# Fitting a nanobody to the helical face of a NifU domain

How do you bind a surface that is both greasy and charged? On the NifU C-terminal domain of an Armatimonadota protein from the NIF iron-sulfur cluster assembly system, helices present aliphatic and aromatic side chains among acidic and basic ones. A binder has to cover the nonpolar parts without stranding polar groups away from water.

All structures and outcomes here are computed, and none comes from a binding measurement.

The target: MLDEVRDAMVEVQAYARSHGGRIELIGVDEKGNVSVRFRGTCRGCPLSEITLRNGIEQRLREWVPGVRSVIRRD

The starting nanobody: QVQLVQSGGGLVQAGGSLRLSCAASVRTFEDYVMGWYRQAPGKQRELVADIGIFGKTRYADSGKGRFTISRDNAKNTVYLQMNRLKPEDTAVYYCHASLFLNPGIHAWGQGTQVTVSS

Co-folded model of the target and the binder:
């Protein structure tokens, strides 16, 4: 699952970089919970951090079978 | 909001080719994941292919190797090239657009019939 999540996160991470931010993939647990960390400022990004987390979650569940949720870490 | 206008489609003999087009009315087309879905009578709508904001593609097994999705961001248009068509490809084909990291913002095209005769 981790390798599939890494692959799916490539466009997400590229999107963050293009807006002055960075999204780190911390890991995926055995239940399919994906931990991420937001760094920097997503300048010009039209989304709040809550909307961004929800959008990443919805896309990962669509792209990677078994992903349950996305959890933002400090 | 996003409006999607489809063109292409029609009747073709088995083994033939068609190209579907879908033009979007949106200022930030490059931020949308674009896709093609199809629905045959009595079946659920299914993904055929989609293409991400940086060009990453996904294909359903049913059309893999025969279908190619592409996008032209300058024309706000997504395409589906369908080669070596089979009667089982007969369906209504729908264009779909969803905002990359806010996919609750989405739209469907009006649908276009593709009929493949044996």
């Amino acid at each position: 699952m981790l390798d599939e999540v890494r692959d799916a996160m490539v466009e997400v991470q590229a999107y963050a970089r293009s807006h002055g931010g960075r999204i780190e993939l911390i890991g995926v647990d055995e239940k399919g919970n994906v931990s991420v960390r937001f760094r920097g400022t997503c300048r010009g990004c039209p989304l709040s951090e809550i909307t961004l987390r929800n959008g990443i979650e919805q896309r990962l569940r669509e792209w990677v079978p078994g992903v349950r949720s996305v959890i933002r870490r400090d | 909001q996003v409006q999607l206008v489809q063109s292409g489609g029609g009747l073709v003999q088995a083994g033939g080719s068609l190209r579907l087009s879908c033009a979007a009315s949106v200022r930030t087309f490059e931020d949308y994941v674009m896709g093609w879905y199809r629905q045959a009578p009595g079946k659920q709508r299914e993904l055929v292919a989609d293409i991400g904001i940086f060009g990453k593609t996904r294909y359903a097994d049913s059309g893999k190797g025969r279908f190619t999705i592409s996008r032209d961001n300058a024309k706000n248009t997504v395409y589906l090239q369908m080669n070596r068509l089979k009667p089982e490809d007969t369906a209504v084909y729908y264009c779909h657009a969803s905002l990359f990291l806010n996919p609750g913002i989405h739209a469907w095209g009006q649908g276009t019939q593709v009929t493949v005769s044996s």

Residues are numbered sequentially along each chain, without an antibody numbering scheme. Every change is to the binder, and each trial builds on the incumbent, the best design so far.

## CDR2 and the strand leading into CDR3

What does R58S do? The binder's R58, in CDR2, forms a salt bridge with the target's E62 and rests against its W63. Predicted affinity falls sharply. Serine keeps no steady contact, and the backbone hydrogen bonds from binder F54 and G55 to target E11 also disappear, suggesting that the long arginine helps seat the whole loop.

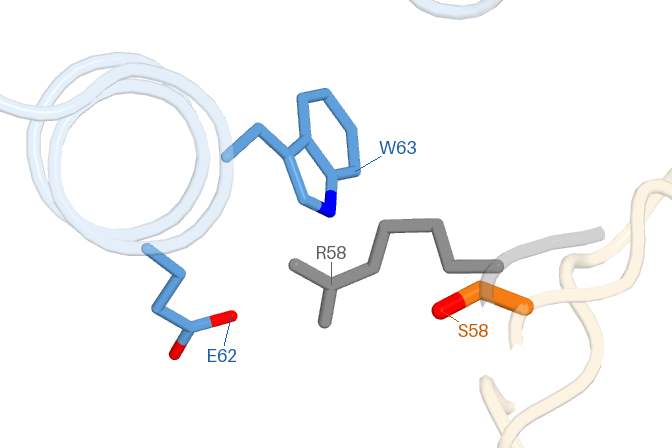
R58S near target E62 and W63, with the old side chain gray, the new one orange and target residues blue. Dashes in these pictures mark polar contacts in a single prediction; the discussion ignores those that don't recur across predictions.

How do G55D and S98H fare together? In CDR2, G55 hydrogen-bonds through its backbone to target E11, while S98 in CDR3 hydrogen-bonds to target R59. The pair is predicted to be strongly deleterious, and no reliable binding arrangement emerges. Aspartate may repel the glutamate, or histidine may crowd the arginine.

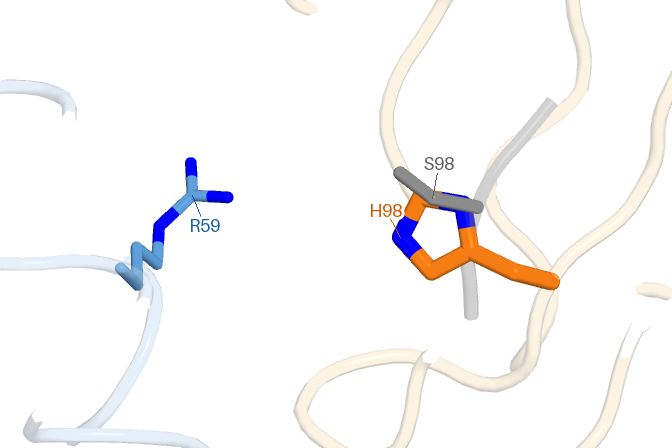
S98H beside target R59.

What about lysines in CDR2, G52K and I53K? G52 only grazes target E11, and I53 lies against target Y15. This is a much poorer predicted binder. K52 reaches the target's E11 and W63, but K53 merely brushes its E11, Y15 and S18. Charge near the glutamate may not repay the lost nonpolar packing.

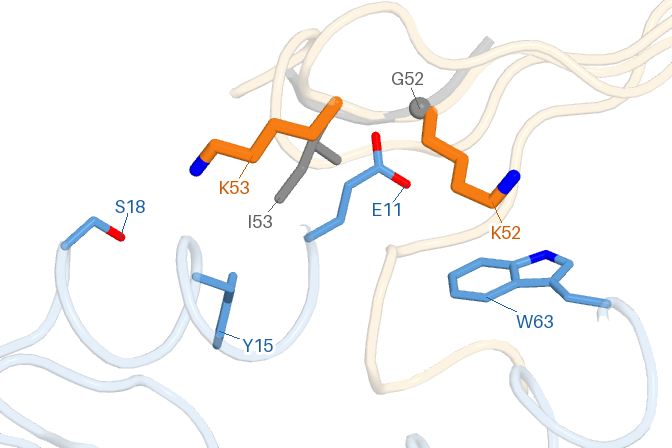
I53K and G52K with target E11, Y15, S18 and W63.

Can the binder take V33P, D50T and S98R? V33 in CDR1 touches target R59, S98 hydrogen-bonds to it, and D50 in CDR2 sits near the like-charged target E62. The predicted effect is strongly negative, leaving the complex without a dependable geometry. Arginine facing arginine is one suspect, and proline distorting a strand is another.

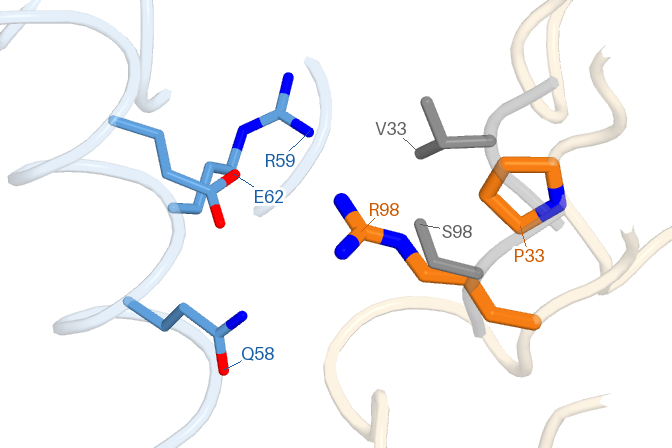
S98R and V33P near target Q58, R59 and E62.

## Around the target's E11 and Y15

What happens with F100G? This CDR3 phenylalanine nestles among the target's E11, V12, Y15 and W63, and its backbone hydrogen-bonds to target R59. The modelled interface deteriorates severely, to the point that the binder cannot be placed with confidence. Glycine probably leaves a cavity and loosens the loop.

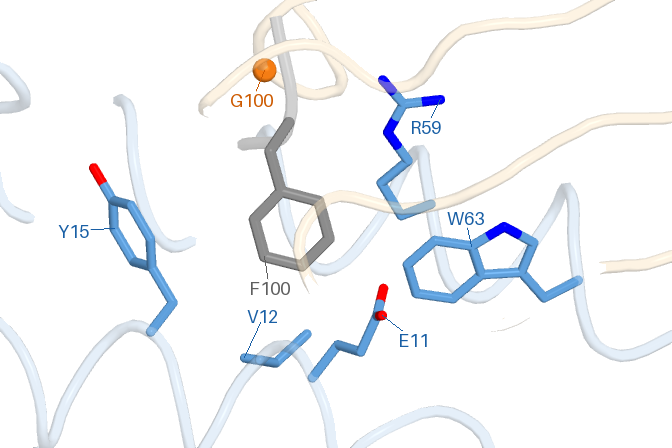
F100G laid onto the earlier design's pose, with target E11, V12, Y15, R59 and W63.

And F100I, combined with K56R? Alongside those F100 contacts, K56 in CDR2 makes a salt bridge to target D7 and both packs against and hydrogen-bonds to target E11. Predicted affinity rises, and this design becomes the incumbent. I100 retains the ring's partners except V12, while R56 keeps the bridge and adds target A8. Binder D31 now meets target Y15 and H19, and binder F54 trades target Y15 for V10. The loops may settle more comfortably, though neither change can take sole credit.

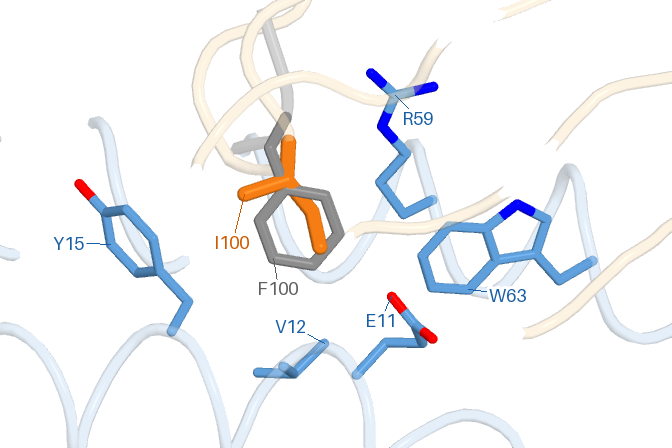
F100I among target E11, V12, Y15, R59 and W63.

Where do F54N and R56L lead? F54 in CDR2 covers the target's V10 and A14, and R56 pairs with its D7. The combination is predicted to be neutral, so the incumbent stays. Both new residues touch target E11 and preserve their backbone hydrogen bonds to it, although the salt bridges from binder positions 56 and 58 vanish. The backbone may matter more here than the charge.

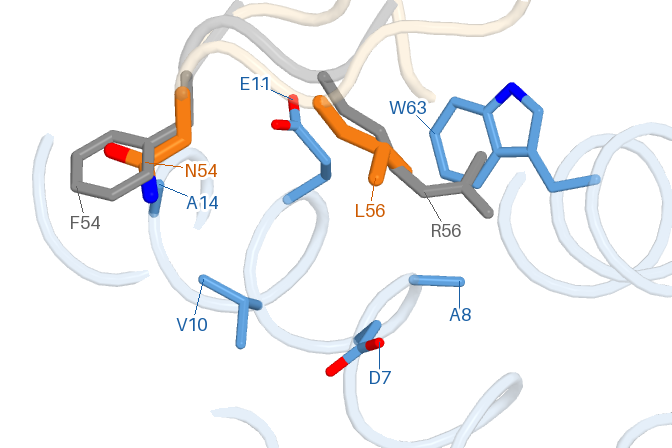
R56L and F54N with target D7, A8, V10, E11, A14 and W63.

What comes of D31S, I53L and R56E? D31 in CDR1 hydrogen-bonds to target H19, both D31 and I53 touch target Y15, and R56 bridges to target D7. The result is a far poorer predicted binder with no convincing docked position. Glutamate beside the target's acidic D7 and E11 is a plausible cause, though the other changes may contribute.

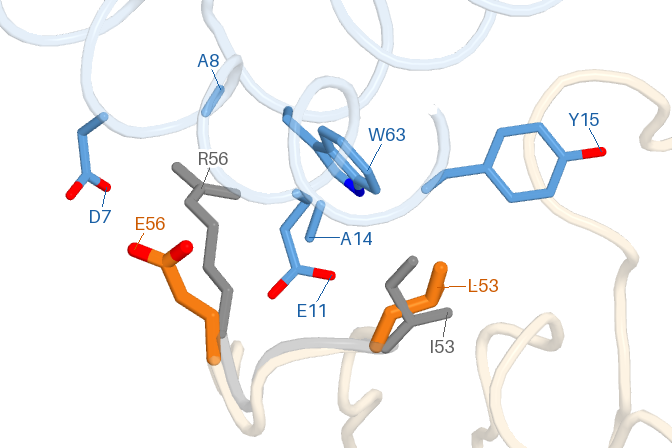
R56E and I53L laid onto the earlier design's pose, near target D7, E11, A14 and Y15.

How does the loop respond to I53P and R58W? I53 contacts target Y15 and makes a backbone hydrogen bond to target E11, while R58 engages the target's E62 and W63. Predicted affinity drops steeply. P53 scarcely reaches E11, and W58 keeps only W63. Proline has no backbone NH to donate, and tryptophan seems unable to replace arginine's polar contacts.

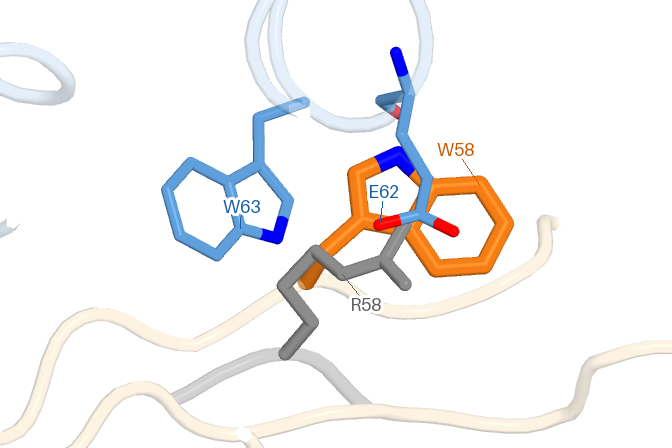
R58W beside target E62 and W63.

## The target's H19, R59 and nonpolar patch

What follows from D31M and S98Q? The original residues hydrogen-bond to the target's H19 and R59, respectively. The changes are predicted to be highly deleterious, and the binder's placement becomes uncertain. Both side chains grow longer, which may disrupt close polar pairings.

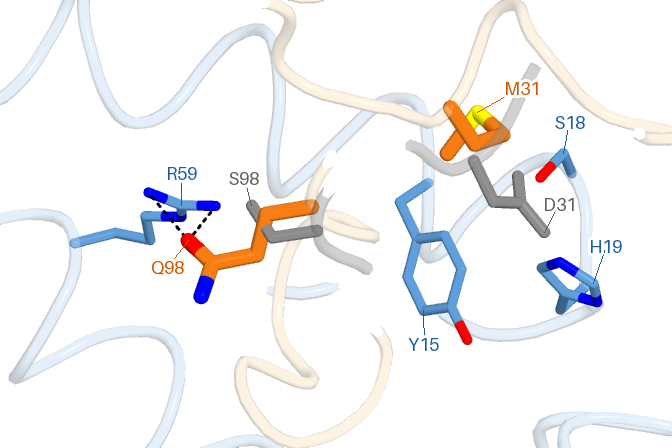
D31M and S98Q with target Y15, S18, H19 and R59.

What if CDR3 is trimmed with S98A and I100V? S98 bonds to target R59, and I100 fits against the target's E11, Y15 and W63. The modelled interface deteriorates markedly. A98 hardly contacts R59, V100 packs only against Y15, and binder R56 loses its bridge to target D7. The missing hydroxyl, the smaller nonpolar side chain or both could be responsible.

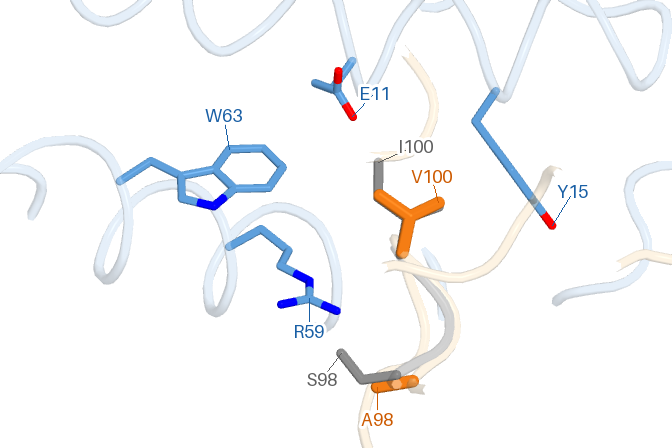
I100V and S98A with target E11, Y15, R59 and W63.

What do the larger D31E, L101F and P103I bring? D31 bonds to target H19. In CDR3, L101 sits among the target's V12, Y15, L52 and I56, and P103 lies against its Q58 and R59. The predicted effect is negative. F101 adds target G55 and R59, and I103 keeps proline's partners, but E31 loses the hydrogen bond. Broader contact need not mean a better fit.

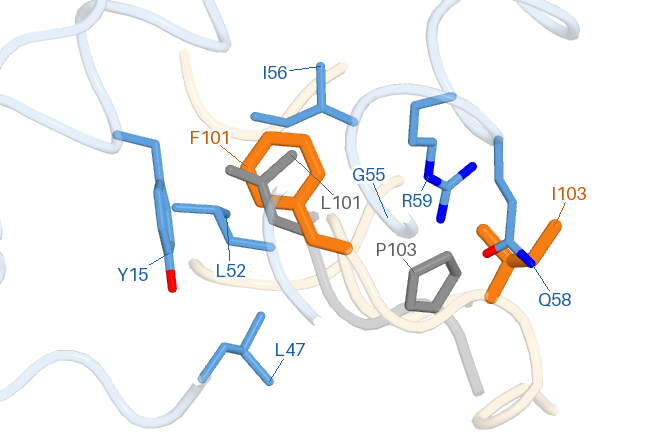
L101F and P103I with target Y15, L52, G55, I56, Q58 and R59.

How does P103D play out? The proline rests on the target's Q58 and R59, the latter a conceivable partner for an acid. Predicted affinity falls a long way. D103 touches only Q58 and forms no salt bridge. The position probably prefers nonpolar packing, and proline's rigidity may also help.

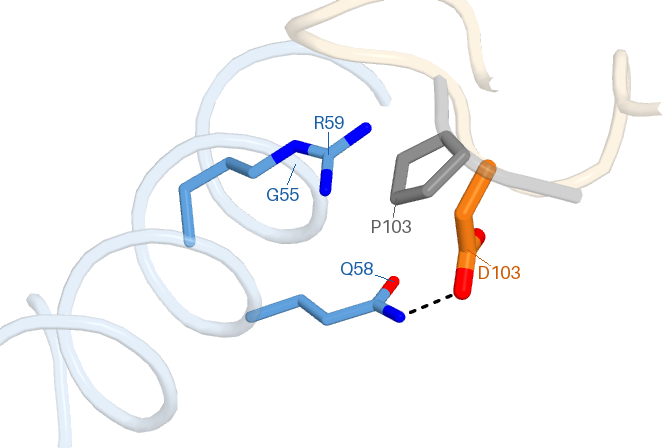
P103D near target G55, Q58 and R59.

What is the effect of L101K and N102D? L101 occupies the nonpolar patch around target L52 and I56, and its neighbour N102 touches target L47 and T51. The variant is a much poorer predicted binder, and no trustworthy complex forms in the model. The cost of burying charge on this greasy surface is a likely reason.

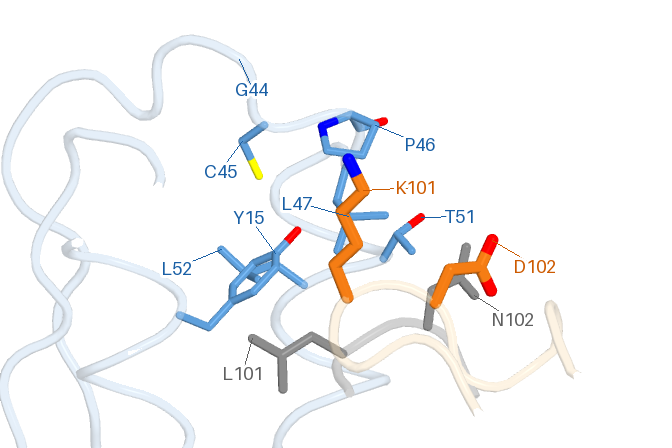
L101K and N102D laid onto the earlier design's pose, near target Y15, L47, T51 and L52.

## Across the target's A14, Y15 and W63

What does F54L do alone? The binder's ring lies on target V10 and A14, with its backbone bonded to target E11. The change is predicted to be beneficial and joins the incumbent. Leucine keeps those contacts and, like binder I53, now packs against E11, perhaps because a smaller side chain lets the loop sit closer. Binder R58 loses its salt bridge to target E62, so that pairing appears dispensable.

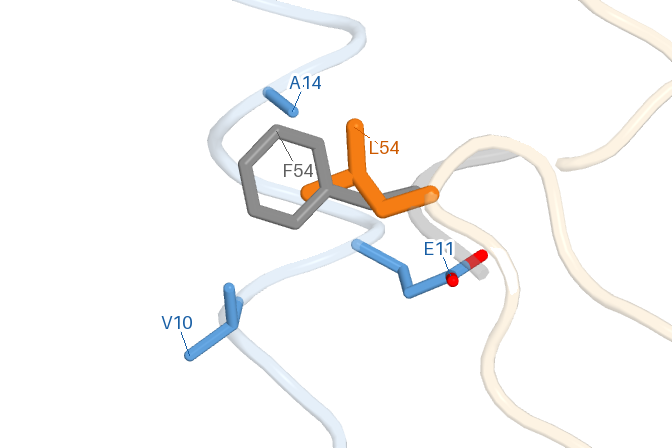
F54L against target V10, E11 and A14.

How do I53K and L101Y compare? I53 packs against the target's E11 and Y15, and L101 against its V12, Y15, L52 and I56. The predicted effect is heavily negative. K53 shifts to target A14, while Y101 reaches target L47 but gives up V12 and I56. Tyrosine may be too bulky or polar for leucine's niche, though the lysine clouds that reading.

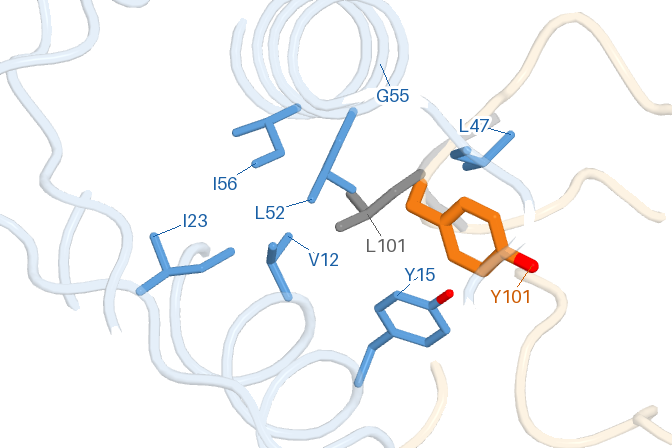
L101Y with target V12, Y15, L47, L52, G55 and I56.

What about I53Y with R58K? I53 again starts against target E11 and Y15, while R58 touches target W63 and hydrogen-bonds to the backbone of target E62. The modelled interface deteriorates. Y53 retains only its backbone bond to E11, and K58 only the W63 contact. Side-chain shape seems to count, beyond hydrophobicity or charge.

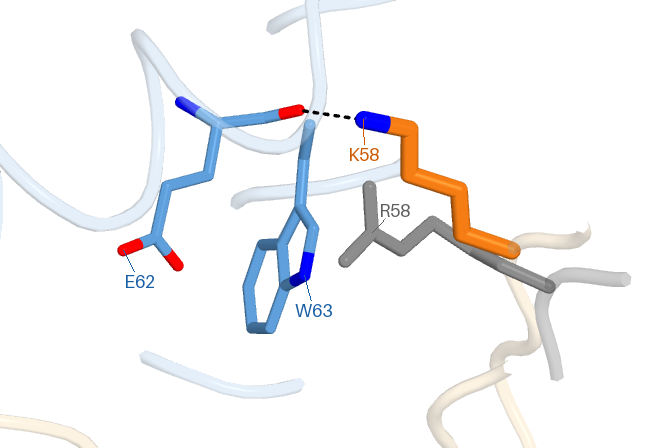
R58K beside target E62 and W63.

How does D31L fare by itself? The aspartate touches target Y15 and hydrogen-bonds to target H19. Predicted affinity falls. Leucine still meets Y15 but cannot make the bond to H19, which suggests that this polar contact is useful.

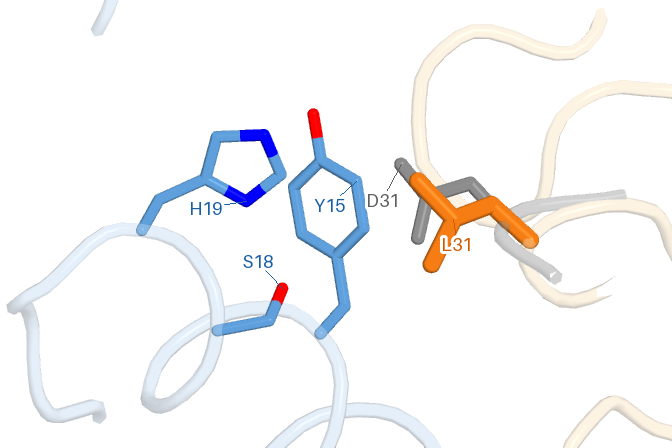
D31L with target Y15, S18 and H19.

What do D50E, R56K and L99Y do together? D50 has no stable target contact, R56 pairs with target D7 and touches target A8 and E11, and L99 in CDR3 contributes only a backbone hydrogen bond to target R59. The modelled interface improves, and all three changes are kept. E50 hydrogen-bonds to target W63 despite lying near the like-charged E62, and K56 maintains the salt bridge. Y99 keeps its backbone bond, hydrogen-bonds to target Y15 and packs against both that ring and target L47. Putting idle side chains to use plausibly explains the gain, but the contributions cannot be separated.

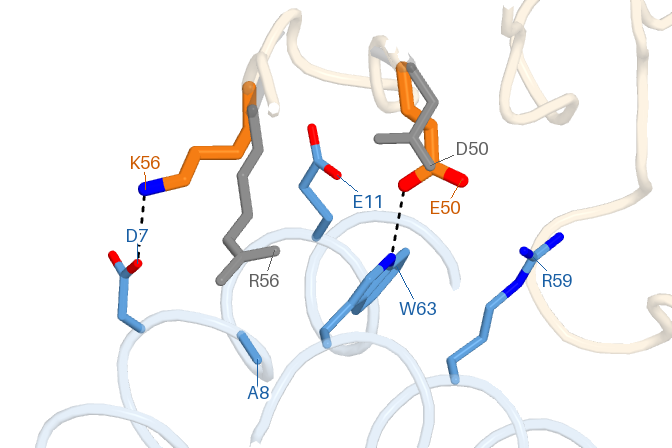
R56K and D50E with target D7, A8, E11, R59 and W63.

## The assembled interface

That design is the best overall, a far better predicted binder than the start, with a confidently modelled interface. It carries D50E, F54L, L99Y and F100I, and position 56 is back to lysine.

Its sequence: QVQLVQSGGGLVQAGGSLRLSCAASVRTFEDYVMGWYRQAPGKQRELVAEIGILGKTRYADSGKGRFTISRDNAKNTVYLQMNRLKPEDTAVYYCHASYILNPGIHAWGQGTQVTVSS

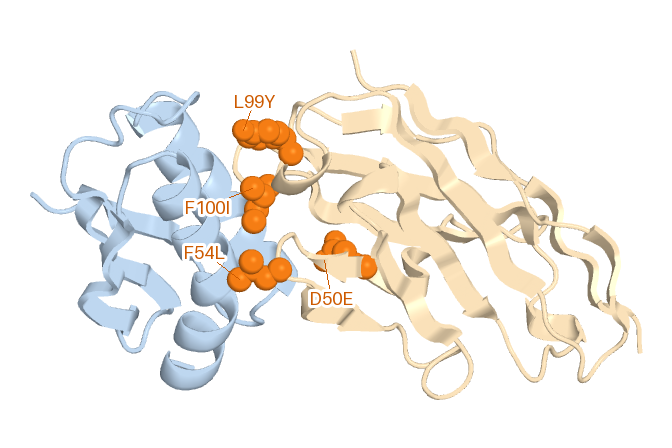
The final complex, with the target pale blue, the binder pale orange and side chains that differ from the start as orange spheres.

## What this target wants

The predictions favor a binder whose CDR2 backbone, at positions 53 to 56, hydrogen-bonds to target E11, and whose CDR3 backbone, at 98 to 100, does the same with target R59. Around these anchors they favor medium-sized aliphatic side chains: I53 against target Y15, L54 over target A14, I100 between target Y15 and W63, and L101 against target V12, L52 and I56.

On the binder, single changes support keeping aspartate at 31 for target H19, arginine at 58 beside target W63, and proline at 103. Serine at 98 looks important too, though it is only ever replaced alongside other changes. Lysine or arginine suits 56, where leucine also appears tolerable. Glutamate at 50 and tyrosine at 99 add hydrogen bonds to the target's aromatic residues, but are supported only as part of a set.

The predictions argue against emptying position 100, shortening 58 to serine or putting an acid at 103. With less certainty, they also disfavor charge at 53 or 101, aromatic rings at those same positions, and acids at 55 or 56 facing the target's D7 and E11.